Designing a minibinder for the 14 kDa phosphohistidine phosphatase

Target, the 14 kDa phosphohistidine phosphatase from Sar: MASSGPTTNAQDQAEAAAMRKGEGRGGTIAGLPPCAIEDGLQKYVLIQVGEGHLVRGAVSAAYHRDAAQPCVEQLSALGVDYEVLGGGRIALDRASKSIKIYGFSYGFPWQGRPRHDITADVVQAHFPGWTVTTSDEGY

Starting binder: VKLEDLEPVFDDDLDDAESVKKNFEKLATFEKDGWTIDIYRHRKTGDYYLMLMSRDPETGELTVIFLEAGDEETAYEAVQ

In silico complex, binder last:
Amino acid sequence: MASSGPTTNAQDQAEAAAMRKGEGRGGTIAGLPPCAIEDGLQKYVLIQVGEGHLVRGAVSAAYHRDAAQPCVEQLSALGVDYEVLGGGRIALDRASKSIKIYGFSYGFPWQGRPRHDITADVVQAHFPGWTVTTSDEGY
Amino acid sequence: VKLEDLEPVFDDDLDDAESVKKNFEKLATFEKDGWTIDIYRHRKTGDYYLMLMSRDPETGELTVIFLEAGDEETAYEAVQ
């Protein structure tokens, strides 16, 4: 409990916090692709499922919650334990076959250092031969 | 004016570090009562905002809160 802190977080941050972790009933992620991202500049989230990870990005996402919500709904419906580890941005340039992974979400703040390195591994496997880079500038 | 008197705010300009860097100028950083507090000024409107960040020592949970301060005097008084 914050002893002398300010008022409560905004609606979006409260909703993101509520969906950050899900406890399942032993379900599996069979059929869920590890990486689903789009062409262009987008918000993304990194989701942990067991020892594996899912990357989800959406150009249309105004908030990181928007990028996470479809996958979180799928995981919940499947009864799968998951945690959204954090969020950032992905810039995918198909003409140059390059992907930049960076940023720091305040809706899904990383609980330690940003793990764009994990995102990069997932993305690189989906885009073999592409140039995948990360930036871990402070927030 | 105290920090607890300020109105919390949220919009997509404040959703991540990149949006904040784009739309706001960071003017100063303070430490107060377990909070790291940045003072920001919106590049277009000139209005002042505070970003409060703290980590819960028991759970490790990071909390990020934005407050509307309006003007410079209010922003700097609140962090005293």

All structures and outcomes here are computed rather than measured, and real binding may differ.

1. What does p.Asp12Leu + p.Phe66Leu do to the binder? Prediction: The mutant is far inferior by the score, so the starting sequence remains the working design. Loop residue 12 still rests against the target's Ala62 and Tyr63, adding a backbone hydrogen bond to the latter. On the binder's fourth strand, however, Leu66 loses the hold that phenylalanine had on target Tyr106. That lost aromatic contact is a plausible cause, though neither change is tested alone.

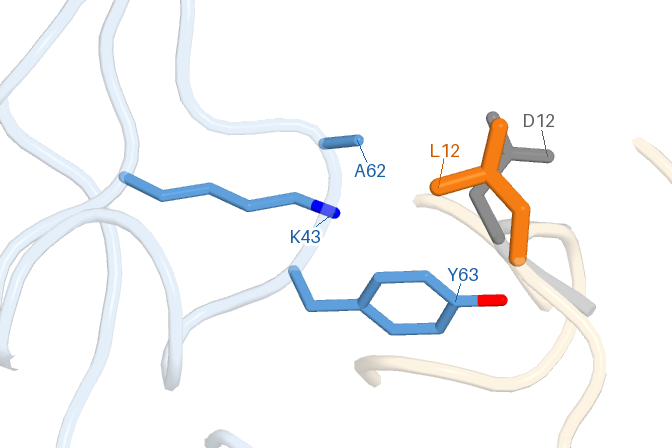
Binder change p.Asp12Leu beside target Lys43, Ala62 and Tyr63, with the old side chain gray, the new one orange and the target's residues blue. Only one of the repeated predictions is pictured each time, with dashes for its possible hydrogen bonds; a bond that most other predictions lack is treated as absent in the text.

2. How does p.Trp35Met + p.Gly60Leu compare? Prediction: It is about level, and neither change is kept. Binder position 35 has no lasting target contact with either side chain, and position 60 only grazes target Gln111. The pose shifts, with a hydrogen bond gained and some packing lost elsewhere.

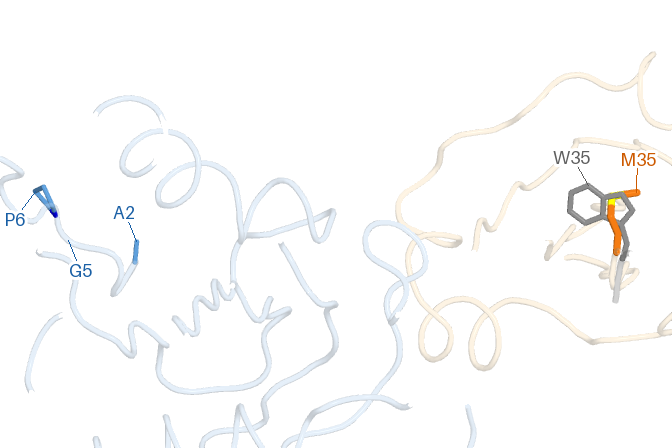
p.Trp35Met with target Ala2, Gly5 and Pro6.

3. What about p.Glu4Gln, near the binder's N-terminus? Prediction: By the score it is comparable, and the working design stands. Neither glutamate nor its neutral counterpart engages the target steadily, which may be why the charge matters little.

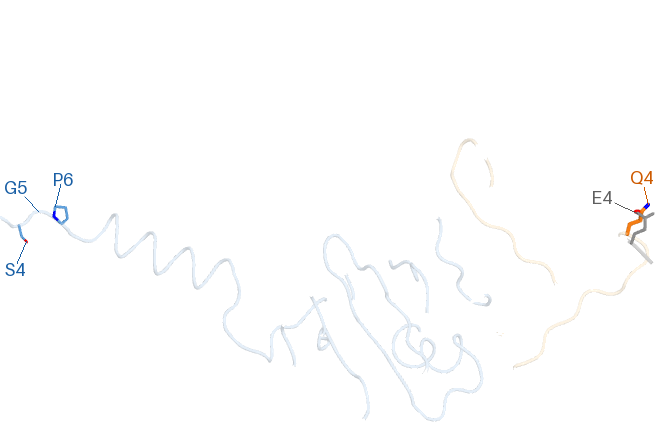
p.Glu4Gln with target Ser4, Gly5 and Pro6.

4. What happens with p.Glu18Arg, in the binder's first helix? Prediction: This mutant is inferior and is dropped. Glu18 lies against the target's Arg89 and Tyr102. Arginine loses Tyr102 and brings a positive charge close to Arg89, and the pose moves. Both the lost packing and the repulsion could contribute.

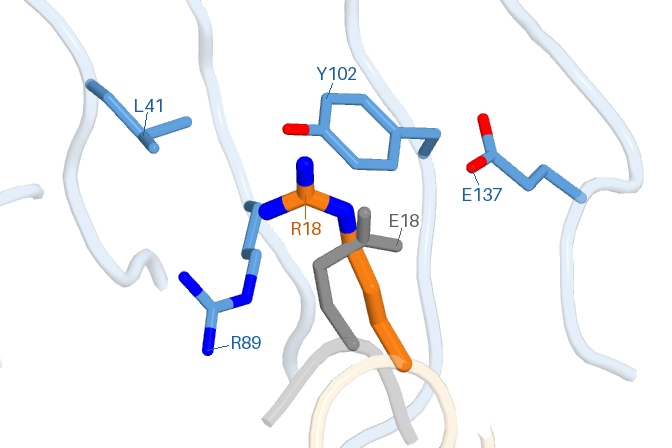
p.Glu18Arg among target Leu41, Arg89, Tyr102 and Glu137.

5. How does p.Asp16Gln fare, in the loop just before that helix? Prediction: It is far inferior by the score, so Asp16 stays. The aspartate sits against target His64 and forms a salt bridge with target Arg89. With the longer, uncharged glutamine, the binder cannot be placed reliably, suggesting that this short acid anchors the interface.

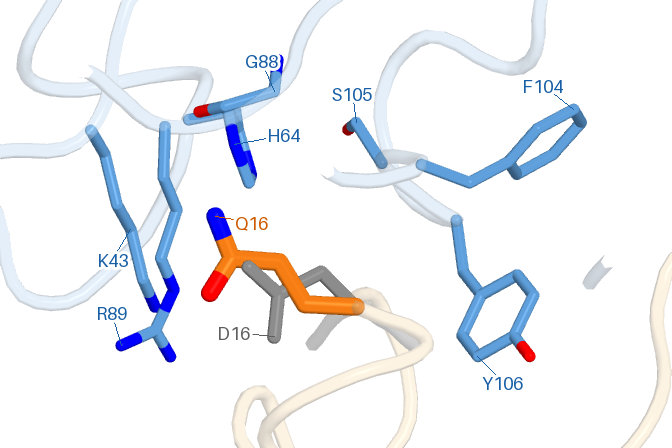
p.Asp16Gln laid onto the earlier design's pose, near target Lys43, His64 and Arg89.

6. And p.Glu18Asp? Prediction: The result is inferior, and Glu18 is retained. The shorter acid gains a salt bridge to target Arg89, but it no longer reaches target Tyr102, and the pose shifts. Since arginine also loses Tyr102, packing against that ring may count for more here than charge.

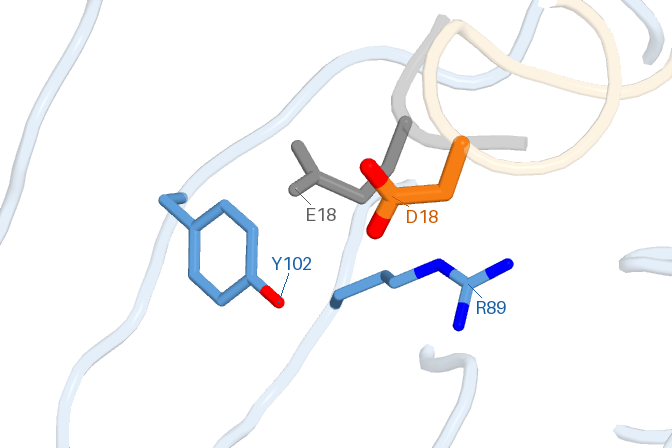
p.Glu18Asp with target Arg89 and Tyr102.

7. What comes of p.Leu3Val + p.Val20Pro? Prediction: By the score the pair is far inferior, and it is discarded. Binder Leu3 has no stable target contact, whereas Val20, in the first helix, presses on target Tyr106. The mutant has no dependable pose. Proline may distort the helix, but its effect is not separated from that of Val3.

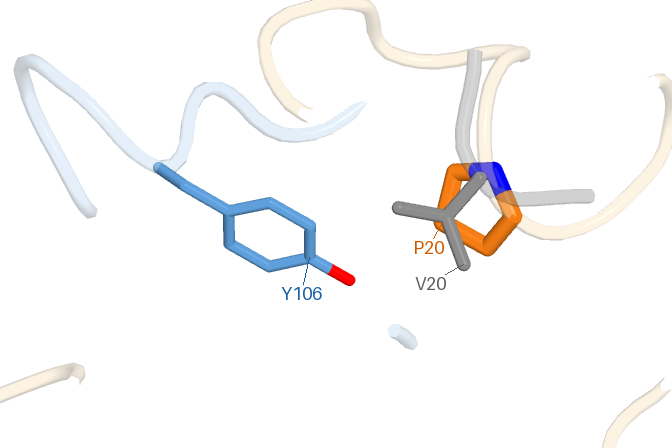
p.Val20Pro laid onto the earlier design's pose, beside target Tyr106.

8. What is the effect of p.Asp12Pro? Prediction: The mutant is superior by the score and becomes the working design. Proline keeps the aspartate's contacts with target Ala62 and Tyr63, while binder Phe10 loses touch with Tyr63. The contacts do not explain the gain. Perhaps proline stiffens the loop leading to the binder's Asp15 and Asp16.

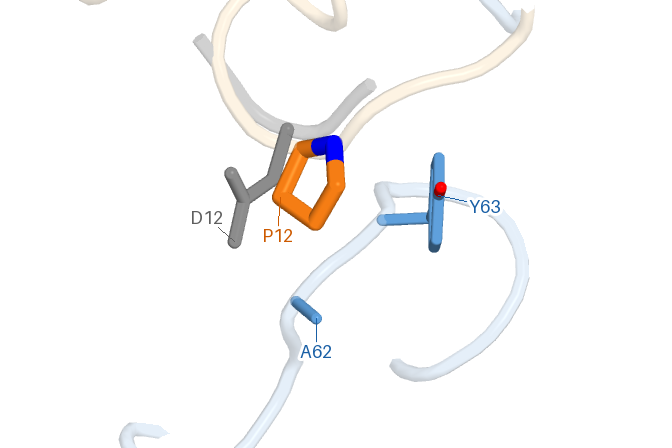
p.Asp12Pro against target Ala62 and Tyr63.

9. How does p.Ala17Pro do at the start of the first helix? Prediction: It is inferior, and alanine stays. Ala17 makes a backbone-to-backbone hydrogen bond with target Phe104 and touches target Tyr106 and Tyr139. Proline packs against Phe104 and Tyr106 but loses Tyr139 and the hydrogen bond, probably because it has no backbone NH. Binder Val20 also parts from Tyr106.

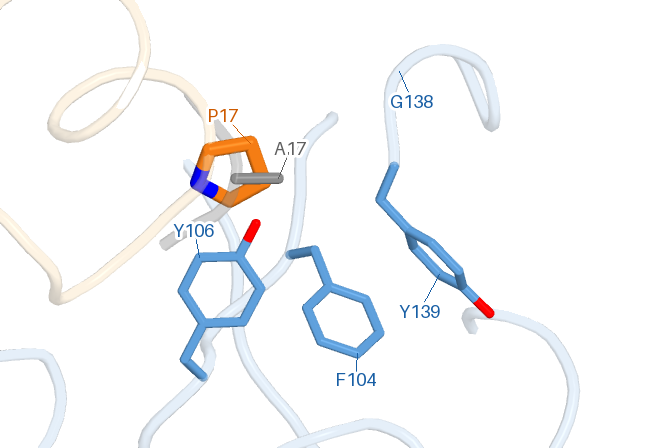
p.Ala17Pro with target Phe104, Tyr106, Gly138 and Tyr139.

10. Where does p.Asp15Gly + p.Asp16Asn land? Prediction: Far inferior by the score, it is not carried forward. Binder Asp15 forms a salt bridge with target Lys43, packs against Tyr63, and hydrogen-bonds to His64 and the Tyr106 backbone. Together the changes remove the acids that pair with Lys43 and Arg89, and no convincing pose remains. Each one's share of the loss is unknown.

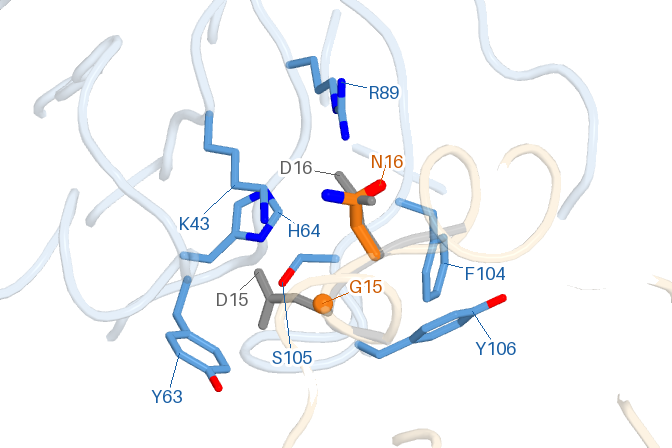
p.Asp15Gly + p.Asp16Asn laid onto the earlier design's pose, near target Lys43, His64, Arg89 and Tyr106.

11. What does p.Ser19Asp do in the first helix? Prediction: This one is inferior, so serine remains. Ser19's hydrogen bond to target Arg89 gives way to salt bridges with both Lys43 and Arg89, while binder Pro12 loses target Ala62. The contacts give no clear reason for the decline. Binder Asp15 and Asp16 already pair with those basic residues, so another acid may crowd them with negative charge.

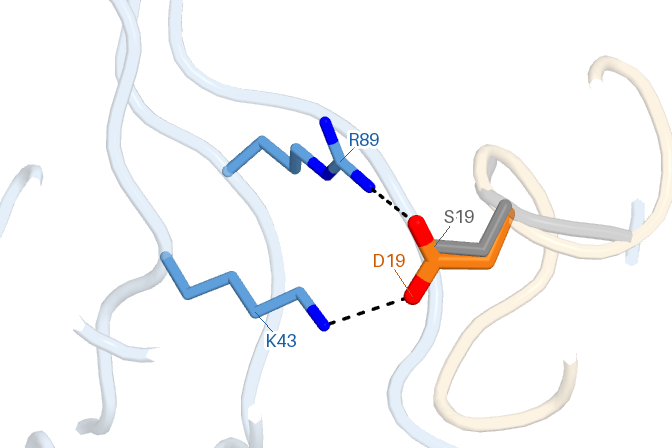
p.Ser19Asp with target Lys43 and Arg89, the old binder laid onto the new pose.

12. What follows from p.Leu62Phe, on the binder's fourth strand? Prediction: By the score it is superior, and Phe62 joins Pro12 in the working design. Leucine touches target Phe104 and makes a backbone hydrogen bond to Gln111. Phenylalanine keeps both and also reaches Pro109 and Tyr139, while binder Met53 now meets Tyr139 too. The larger, flat side chain probably fills this ring-lined patch more completely.

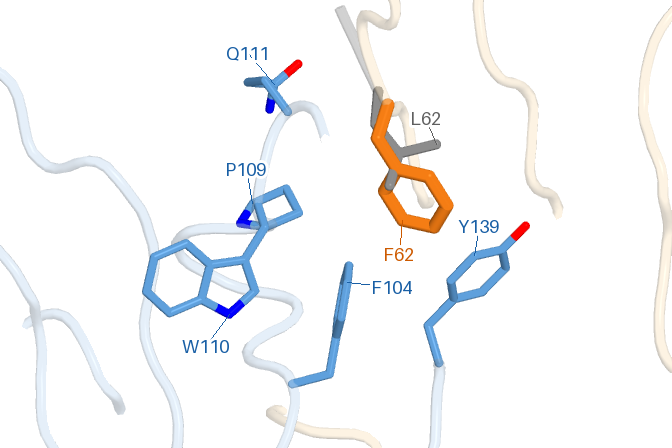
p.Leu62Phe among target Phe104, Pro109, Trp110, Gln111 and Tyr139.

13. How does p.Asp11Asn + p.Gly60Ala turn out? Prediction: The pair is superior, and both changes enter the working design. Binder residue 11 still only brushes target Tyr63, and Ala60 lightly touches Gly112 as well as Gln111. The larger difference is at binder Phe10, which now settles against target Tyr63, Tyr106 and Gly107, although Pro12 loses Ala62. The benefit may therefore be indirect, and neither change can be credited alone.

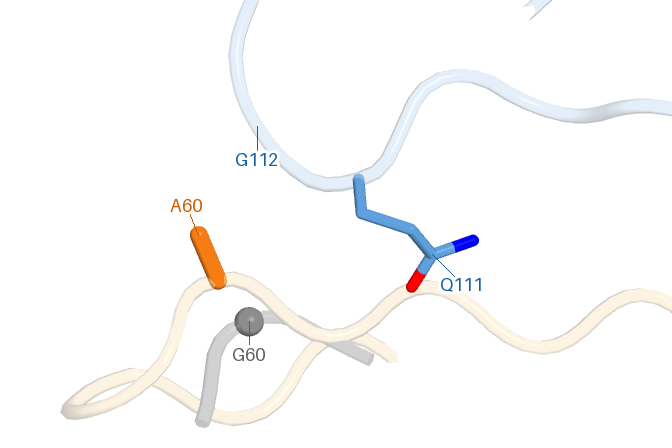
p.Gly60Ala beside target Gln111 and Gly112.

14. What about p.Ala17Ile? Prediction: It is roughly equal by the score and is not adopted. Isoleucine keeps the backbone hydrogen bond to target Phe104 and the Tyr139 contact, adding packing against Gly103 and Phe104. Set beside the proline result, this suggests that the backbone bond matters more than side-chain bulk.

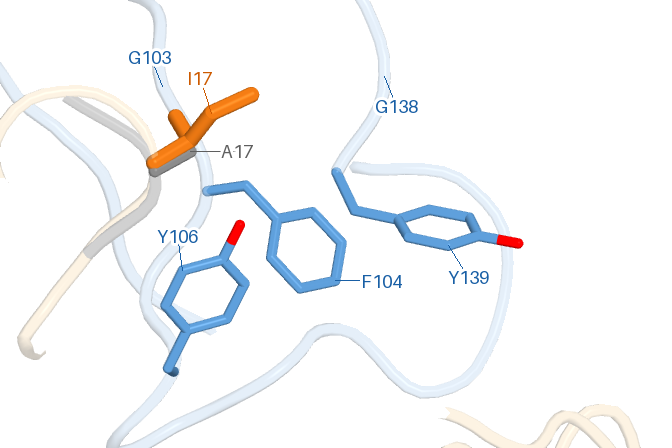
p.Ala17Ile with target Gly103, Phe104, Tyr106 and Tyr139, the old binder laid onto the new pose.

15. What does p.Glu18Ile do? Prediction: The mutant is on a par with the working design, which keeps Glu18. Isoleucine loses the contact with target Gly103 and removes a negative charge near target Glu137, but still lies against Arg89 and Tyr102. A charge thus seems dispensable here, provided Tyr102 stays covered.

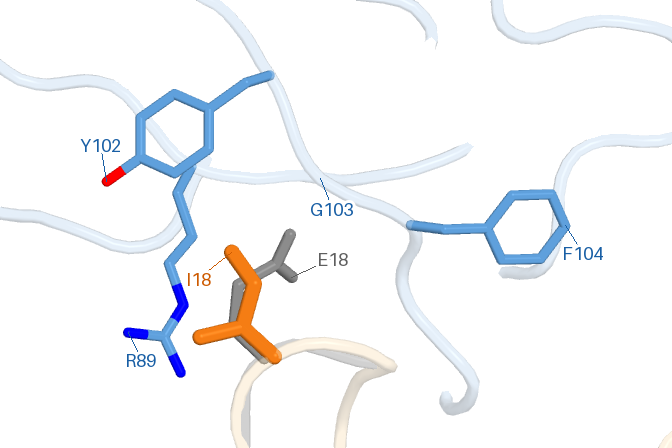
p.Glu18Ile with target Arg89, Tyr102, Gly103 and Phe104.

16. What results from p.Asn11Leu + p.Asp16Trp? Prediction: It is far inferior by the score, and the working design is unchanged. Binder Asn11 has only glancing contact with target Tyr63, but bulky, neutral tryptophan cannot replace Asp16's salt bridge to target Arg89. No reliable pose emerges. Position 16 is the likelier cause, given the glutamine result, though Leu11 may contribute.

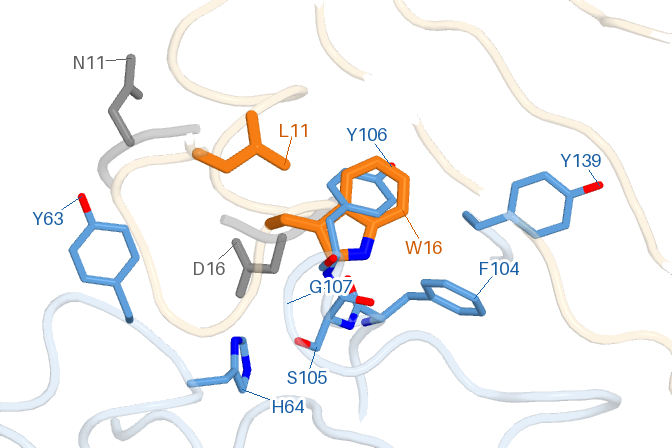
p.Asn11Leu + p.Asp16Trp laid onto the earlier design's pose, near target Tyr63, His64, Phe104 and Tyr106.

The best design overall carries p.Asp11Asn + p.Asp12Pro + p.Gly60Ala + p.Leu62Phe. It is far superior to the start by the score, and its interface is predicted with confidence.

Final binder: VKLEDLEPVFNPDLDDAESVKKNFEKLATFEKDGWTIDIYRHRKTGDYYLMLMSRDPETAEFTVIFLEAGDEETAYEAVQ

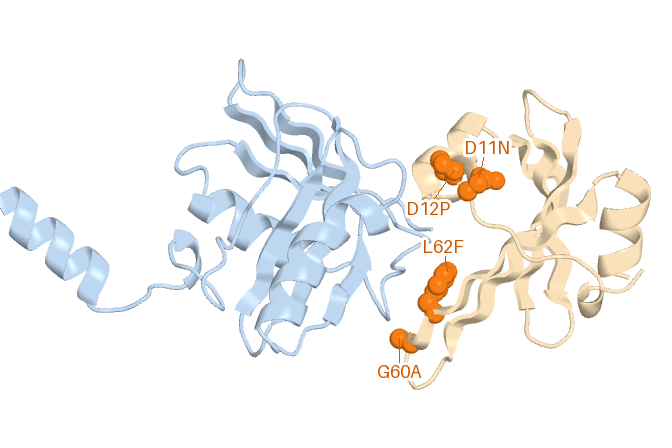
The whole final complex, with the target pale blue, the binder pale orange and side chains that differ from the start as orange spheres.

For this target, the predictions favor a binder with two short acids in a loop: Asp15 facing the target's Lys43 and His64, and Asp16 facing its Arg89. The evidence is most direct for Asp16. In the binder's adjoining helix, they favor a residue at 17 that keeps the backbone bond to target Phe104, glutamate or isoleucine at 18 to cover target Tyr102, and a small, neutral serine at 19.

Nonpolar packing supplies much of the rest. Binder Phe10, Val20, Met51, Val64 and Phe66 gather around target Tyr106, while an aromatic ring at binder position 62 suits target Phe104, Pro109 and Tyr139. Proline is favored at binder position 12, as is the pairing of Asn11 with Ala60.

The predictions argue against replacing Asp16, putting proline at 17, using arginine or aspartate at 18, or adding an acid at 19. Proline at 20 and leucine at 66 are also suspect, although each is tested only alongside another change.